# Minibinder design against a Poribacteria nucleotidyltransferase domain protein

The binder covers a mostly helical patch on a nucleotidyltransferase domain-containing protein from Poribacteria bacterium. The patch offers phenylalanine and methionine side chains, bordered by polar and charged residues. All structures and binding effects here are computed, and confirming them would take experiments.

Target sequence: MPYTLVDKIIKAQRAENEKTRKQVLAAVTEILSAITLKYGFSEAYIFGSTVKKGKFHSESDVDIAIFNLSNQHFFSLMAEMSRRLERNVDLYQIEKMDEGLRRKVEEQGLLWKKQDLIF

Starting binder, 91 residues: MNKKKFKKLKKKFKKIRKKLKKKGISLFIPKLGLDEFLKLIVDNYEYLKENGKPPPAKEFAENLKAFLKSKGVSKKKISIIVGVVIVVLLS

Predicted starting complex, target first:
């Protein structure tokens, strides 16, 4: 019977991790929208475990690749996102990624684009 | 930054890294390579000099620490790398 109890505990943990993943993804999307003008980017990929069902854990990093991010903003943007998410953020400039990783991000990542306000 | 200034900065960083390696302290820059790492450093620091709160080295150091942490660099090595970078930038 220890396997049945262990299975229930594992299943509950996986469900809690999945709930957290969705909350983190929503928070990333909201933060990107809030800071897009400050840092001068309009497109990004969210990738890695944040966008993979069942792969996100309580200590998971958030992986973000940004289009056309100027070098001058790179460290400041990463630091602000990490602070707001209260998690490590691994930030990439998509134009500087190695080809293998970039292809993977473009195939499996979630594309975020800046949305204009309607006036 | 002009090419001559960047070459001098790169030489200073390499010299300090070589001296640390002789003392058993290996500094590495994962996946980016040295040139790209130093370009990020210079561009971020120069931006903070002109647009940041004085002294610009304080905010730069905190931001660089966050970057190195995100790349999995140990806490001890982060302190050393940040110190080396600040010395190279200010010298």
């Amino acid at each position: 019977m220890p396997y049945t109890l262990v299975d229930k505990i594992i299943k509950a943990q996986r469900a809690e991790n999945e709930k957290t993943r969705k909350q983190v993804l929503a928070a990333v999307t909201e933060i990107l929208s809030a800071i897009t003008l400050k840092y001068g980017f309009s497109e990004a990929y969210i990738f890695g475990s944040t966008v993979k069902k069942g792969k996100f854990h309580s200590e998971s990093d958030v992986d973000i690749a940004i289009f056309n991010l100027s070098n001058q903003h790179f460290f400041s943007l990463m630091a602000e996102m990490s602070r707001r998410l209260e998690r490590n953020v691994d930030l990439y400039q998509i134009e500087k990624m190695d080809e293998g990783l970039r292809r993977k991000v473009e195939e499996q990542g979630l594309l975020w684009k800046k949305q204009d306000l309607i006036f | 930054m002009n090419k001559k200034k960047f070459k001098k900065l790169k030489k200073k960083f390499k010299k300090i890294r070589k001296k640390l390696k002789k003392k058993g302290i290996s500094l590495f820059i994962p996946k980016l390579g040295l040139d790209e790492f130093l370009k990020l450093i210079v561009d971020n620091y120069e931006y903070l000099k002109e647009n940041g709160k004085p002294p610009p080295a304080k905010e730069f150091a905190e931001n660089l620490k966050a970057f190195l942490k995100s790349k999995g660099v140990s806490k001890k090595k982060i302190s050393i790398i940040v110190g080396v970078v600040i010395v190279v930038l200010l010298s």

Binder helices 2 and 3 meet the target from N71 to A79, while binder E36 and K71 form salt bridges with target K96 and D90, respectively. Each step mutates the current lead, initially this design, and is compared with it.

## 1. L64Q

L64Q replaces a leucine in binder helix 3 that rests against target F75. The predicted effect is a far looser hold on the target, so the mutation is dropped. No reliable bound arrangement emerges, probably because a polar amide is a poor substitute for hydrocarbon beside a phenyl ring.

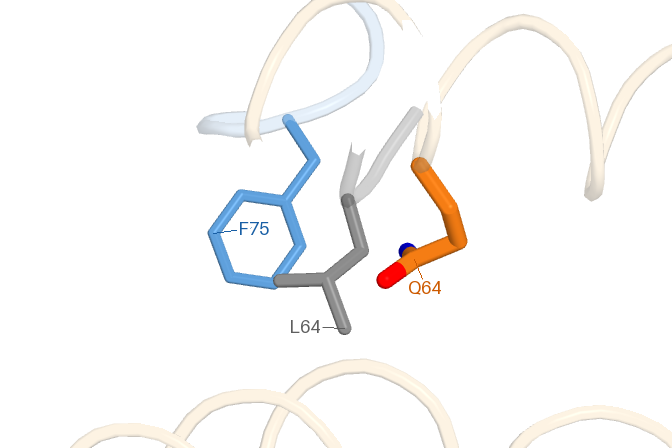
L64Q beside target F75, with the old side chain in gray, the new one in orange and the target in blue. Only one of the repeated predictions is pictured each time, with dashes for its possible hydrogen bonds; a bond that most other predictions lack is treated as absent in the text.

## 2. N63Y

N63Y alters a helix 3 asparagine that touches target F75 and hydrogen bonds to target S76. The computed verdict on binding is unfavorable, and the current lead stands. The variant cannot be placed with confidence. Tyrosine may be too long to reproduce the short amide's bond.

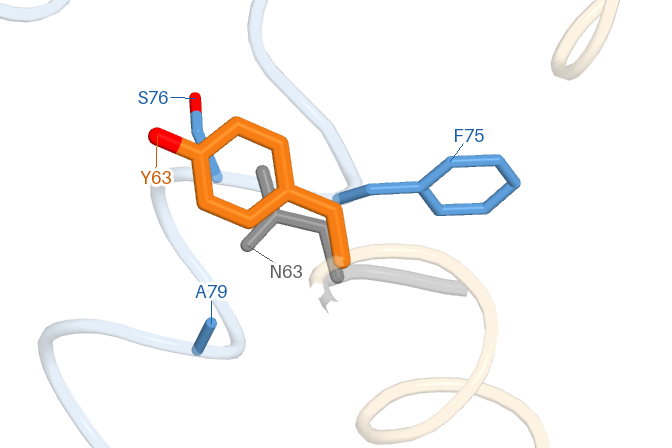
N63Y with target F75, S76 and A79.

## 3. I41M/N44M

In binder helix 2, I41 contacts target F75, while N44 touches target Q72 and F75 and hydrogen bonds to the backbone of N71 and F75. According to the model, I41M/N44M likely diminishes binding greatly, and neither mutation is kept. The complex is uncertain. Methionine cannot replace the amide's hydrogen bonds, though the loss of isoleucine may also matter.

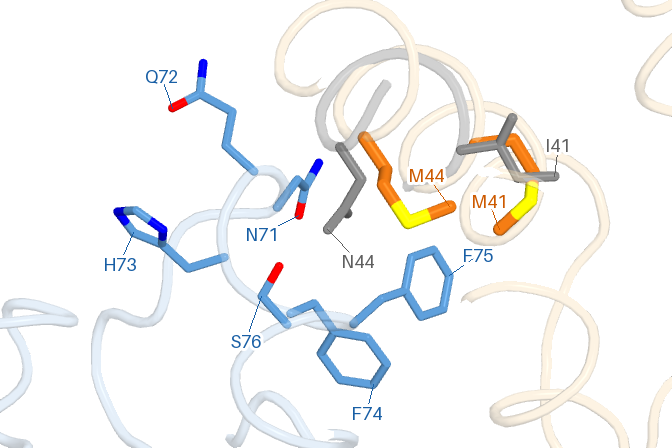
I41M/N44M with target residues N71 through S76.

## 4. A66V

A66V enlarges a helix 3 alanine that lies against target A79. It is predicted to improve binding greatly, and the variant becomes the current lead. Valine keeps the A79 contact and reaches target M78, while binder N44 gains a hydrogen bond to the backbone of target F74. The added methyl groups plausibly fill nonpolar space that alanine leaves open.

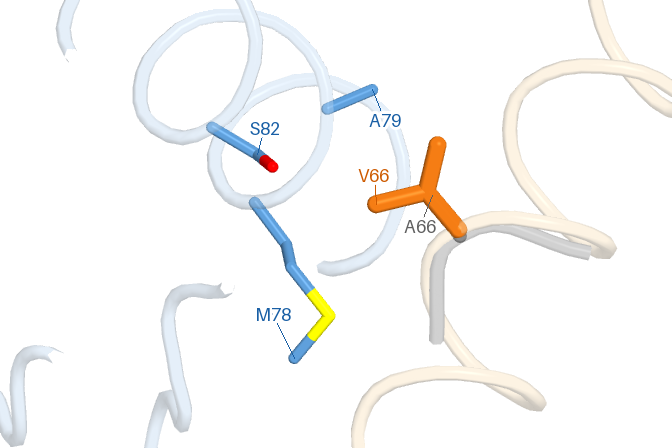
A66V with target M78, A79 and S82.

## 5. F60A/L64F

F60A/L64F changes two helix 3 residues that both contact target F75. The modelled hold is far looser, and the pair is discarded. F64 still meets F75, but A60 has no lasting contact. Binder N44 also trades its backbone bonds with target N71, F74 and F75 for one with Q72. Moving the ring a turn along the helix may distort the fit around F75.

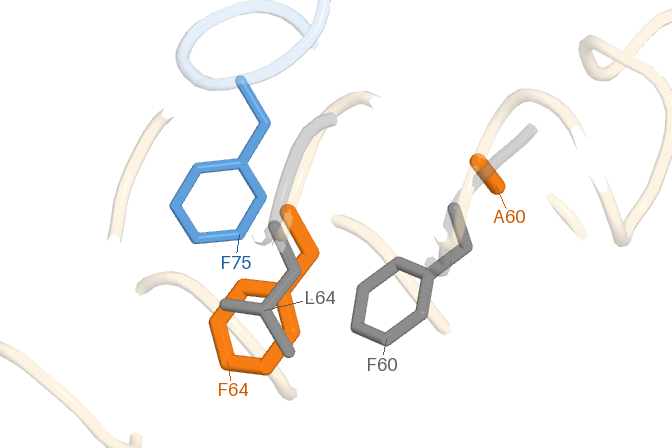
F60A/L64F around target F75.

## 6. L40M/L64A/S70N

Binder L40, in helix 2, touches target N71, F74 and F75. In helix 3, L64 meets target F75 and S70 meets target M78. The prediction for L40M/L64A/S70N is strongly unfavorable, leaving the current lead unchanged. There is no dependable structure to inspect. Alanine may leave a gap beside F75, but its effect cannot be separated from the others.

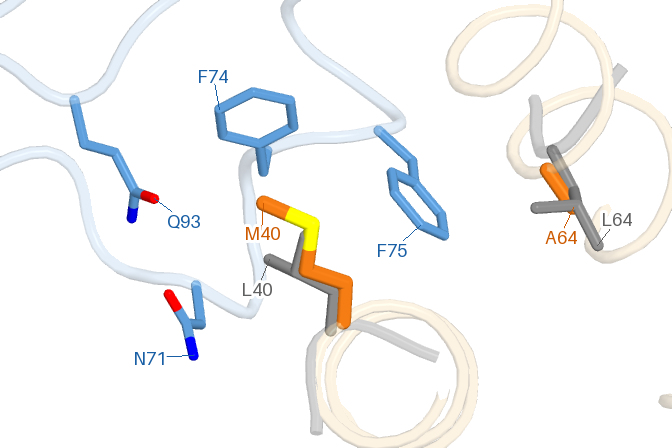
L40M and L64A, overlaid on the earlier design's pose, with target N71, F74, F75 and Q93.

## 7. D43S/L64I

Binder D43, in helix 2, touches and hydrogen bonds to target N71, and binder L64 lies against target F75. The model suggests that D43S/L64I leaves binding about the same, so it is not adopted.

S43 contacts target N71 and Q72 without the hydrogen bond, and I64 still meets F75. Among other shifts, binder F37 reaches F75, and binder N44 bonds to the backbone of Q72 in place of N71 and F74. Isoleucine probably preserves what leucine supplies, a medium-sized nonpolar group.

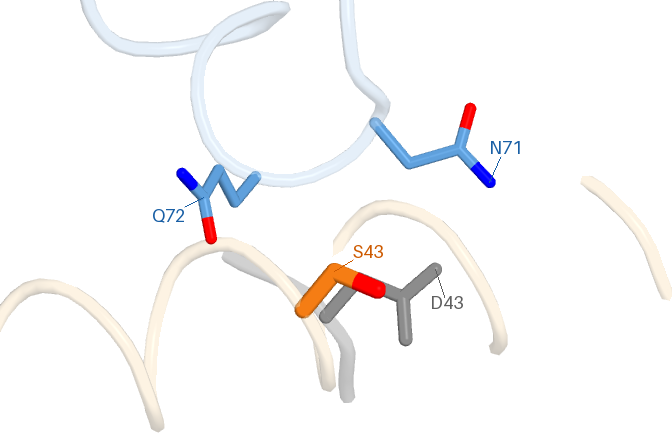
D43S with target N71 and Q72.

## 8. N44L

Binder N44 hydrogen bonds to the backbone of target N71, F74 and F75, and touches Q72 and F75. N44L is expected to weaken binding severely and is rejected. The model finds no convincing placement. Leucine is similar in size to asparagine, which points to the amide's hydrogen bonding as the missing ingredient.

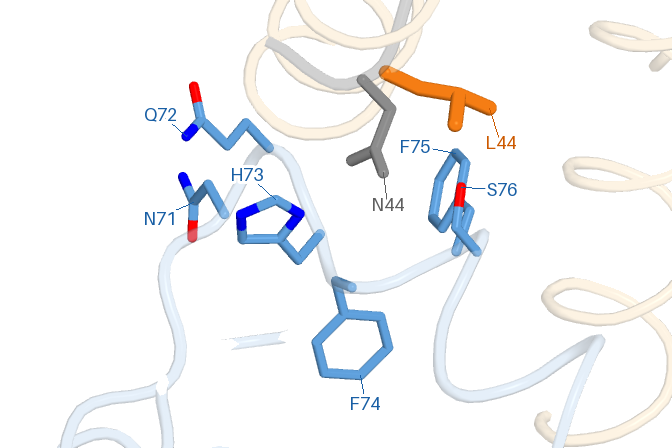
N44L, superimposed on the earlier design's pose, with target N71 through F75 and S76.

## 9. L64E

L64E puts a carboxylate in place of the binder leucine next to target F75. The computed hold is much looser, so leucine stays. The bound geometry is unresolved. As with glutamine, shielding a polar group from water is probably costly here.

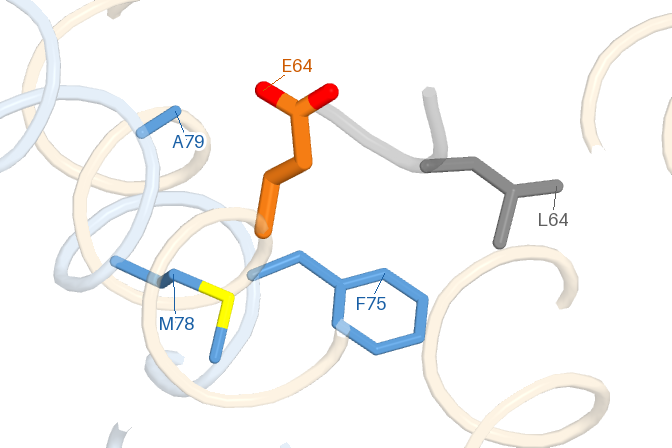
L64E, placed on the earlier design's pose, with target F75, M78 and A79.

## 10. Y47M/N63I

Binder Y47, in helix 2, lies against target Q72 and H73. Binder N63 touches target F75 and A79 and hydrogen bonds to S76. Evaluated by computation, Y47M/N63I is highly unfavorable for binding and is set aside. No trustworthy complex results. Losing the S76 bond would fit step 2, but removing the tyrosine ring could contribute too.

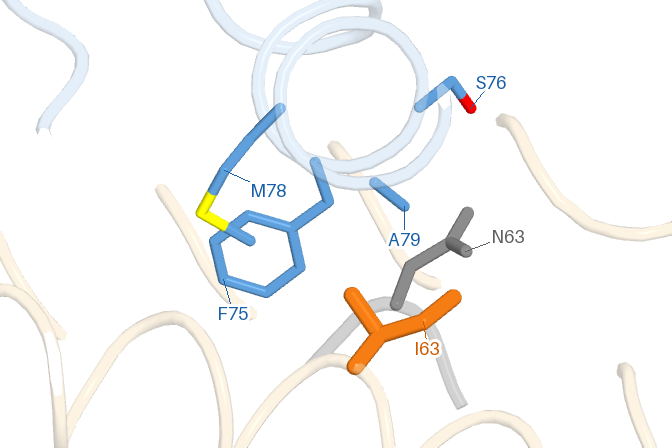
N63I with target F75, S76, M78 and A79.

## 11. N63A/V66I/F67R

Along binder helix 3, N63 bonds to target S76, V66 touches target M78 and A79, and F67 meets target F74, F75 and M78. From what the model says, N63A/V66I/F67R likely reduces binding sharply, and the current lead remains. The variant's position on the target is unclear. A charge among nonpolar residues and the missing amide are both plausible causes.

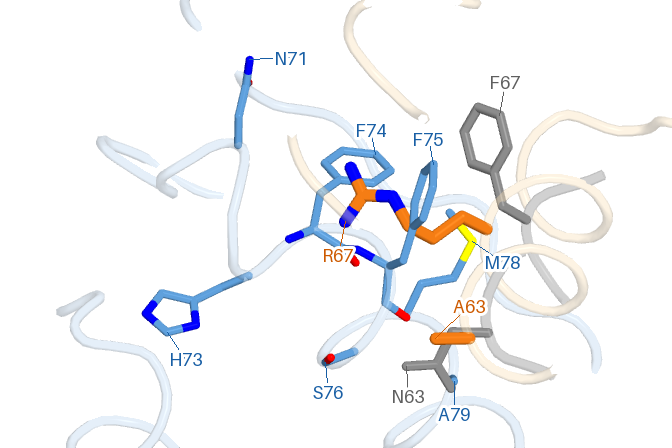
F67R and N63A, overlaid on the earlier design's pose, with target residues including F74, F75, S76 and M78.

## 12. L40K/F60M/V88I

Binder L40 contacts target N71, F74 and F75, binder F60 contacts F75, and V88 in binder helix 4 has no consistent target contact. L40K/F60M/V88I is predicted to improve binding and becomes the current lead.

K40 retains leucine's contacts and hydrogen bonds to target Q93, despite the nearby positive charge of target K96. M60 still touches F75, and I88 remains uninvolved. Binder F37 reaches F75, binder N44 exchanges its bonds to target N71 and F74 for bonds to Q72 and S76, and binder S70 leaves target M78. Lysine's carbon chain may stand in for leucine while its tip finds a polar partner, although no single mutation can be credited.

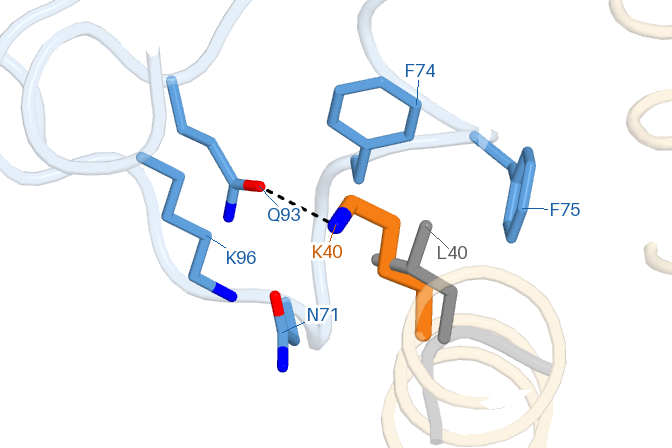
L40K with target N71, F74, F75, Q93 and K96.

## 13. K31S/P55G

K31S/P55G changes two binder loop residues, neither in regular contact with the target. The predicted hold is tighter, and both mutations join the current lead. The new residues make no lasting contact either. Target F75 gains a contact with binder L32 and loses its packing against binder N44. These shifts do not clearly explain the gain.

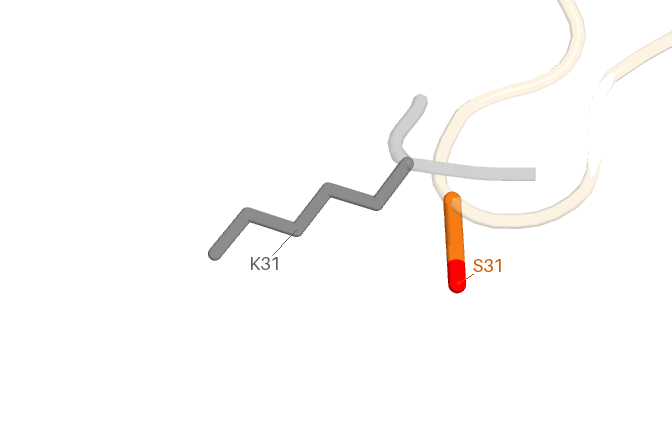
K31S, with no target residue near enough to draw.

## 14. L32E/E36D/F37Y

Binder loop residue L32 touches target F74 and F75. In helix 2, E36 rests against target K96 and forms a salt bridge with it, while F37 meets F75. The model's call on L32E/E36D/F37Y is unfavorable, and the set is not kept.

E32 loses steady contact, Y37 only grazes F75, and D36 keeps the salt bridge. The bridge from binder K71 to target D90 disappears, while binder N44 regains contact with F75. Thinner nonpolar cover over the target's rings may account for the decline.

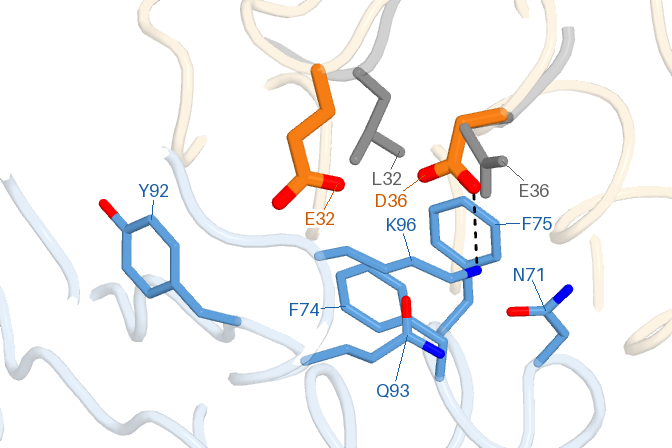
L32E and E36D with target N71, F74, F75, Y92, Q93 and K96.

## 15. L32E/I41K/L48A

Binder L32 contacts target F74 and F75. In helix 2, I41 meets F75 and L48 just brushes target S76. The model indicates that L32E/I41K/L48A likely diminishes binding greatly, so it is dropped. No reliable binding mode appears. Placing two charges around F75 is a likely cause, though neither is tested alone.

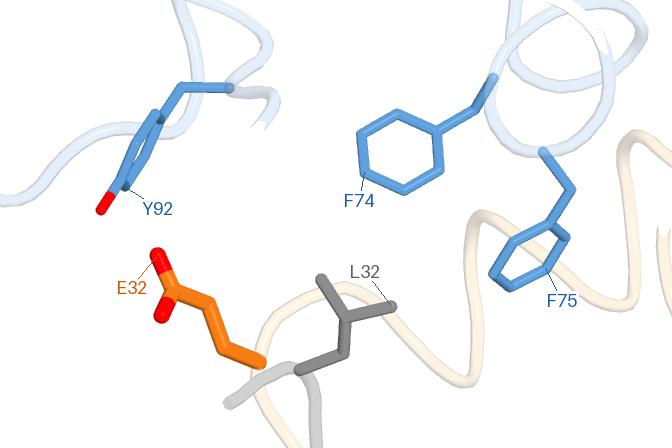
L32E, superimposed on the earlier design's pose, with target F74, F75 and Y92.

## 16. F67Y

F67Y adds a hydroxyl to the helix 3 ring that now lies against target F75 and M78. It has essentially no effect on predicted binding, and phenylalanine is retained. Tyrosine makes the same contacts, suggesting that the ring does the work and the hydroxyl is tolerated.

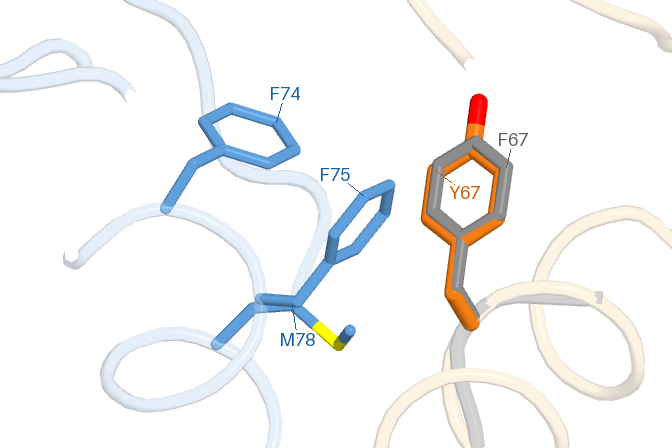
F67Y with target F74, F75 and M78.

## What the target favors

The best design comes from step 13 and carries K31S/L40K/P55G/F60M/A66V/V88I. It is predicted to bind far better than the start, with a confidently modelled interface.

Final sequence: MNKKKFKKLKKKFKKIRKKLKKKGISLFIPSLGLDEFLKKIVDNYEYLKENGKPGPAKEMAENLKVFLKSKGVSKKKISIIVGVVIVILLS

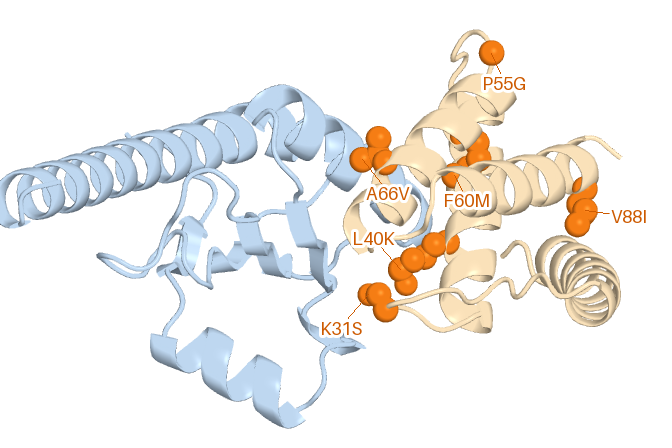
The final complex, with the target in pale blue, the binder in pale orange and side chains that differ from the start as orange spheres.

The predictions favor a nonpolar enclosure for target F75, built from binder L32, F37, I41, M60, L64 and F67. Position 64 suits leucine and appears to tolerate isoleucine, while position 67 accepts phenylalanine or tyrosine. Valine at 66, reaching target M78 and A79, is the only gain traceable to a single mutation.

Around this core, they favor asparagines at binder positions 44 and 63, which hydrogen bond to the target backbone and S76. The best design also has a lysine at 40 that reaches target Q93, and keeps the salt bridges to target K96 and D90.

The clearest changes to avoid are polar side chains at 64 and a nonpolar replacement at 44. Variants that replace N63, shrink 60 or 64 to alanine, or put charges at 32, 41 or 67 also fare worse in the model, though most of that evidence comes from combined mutations.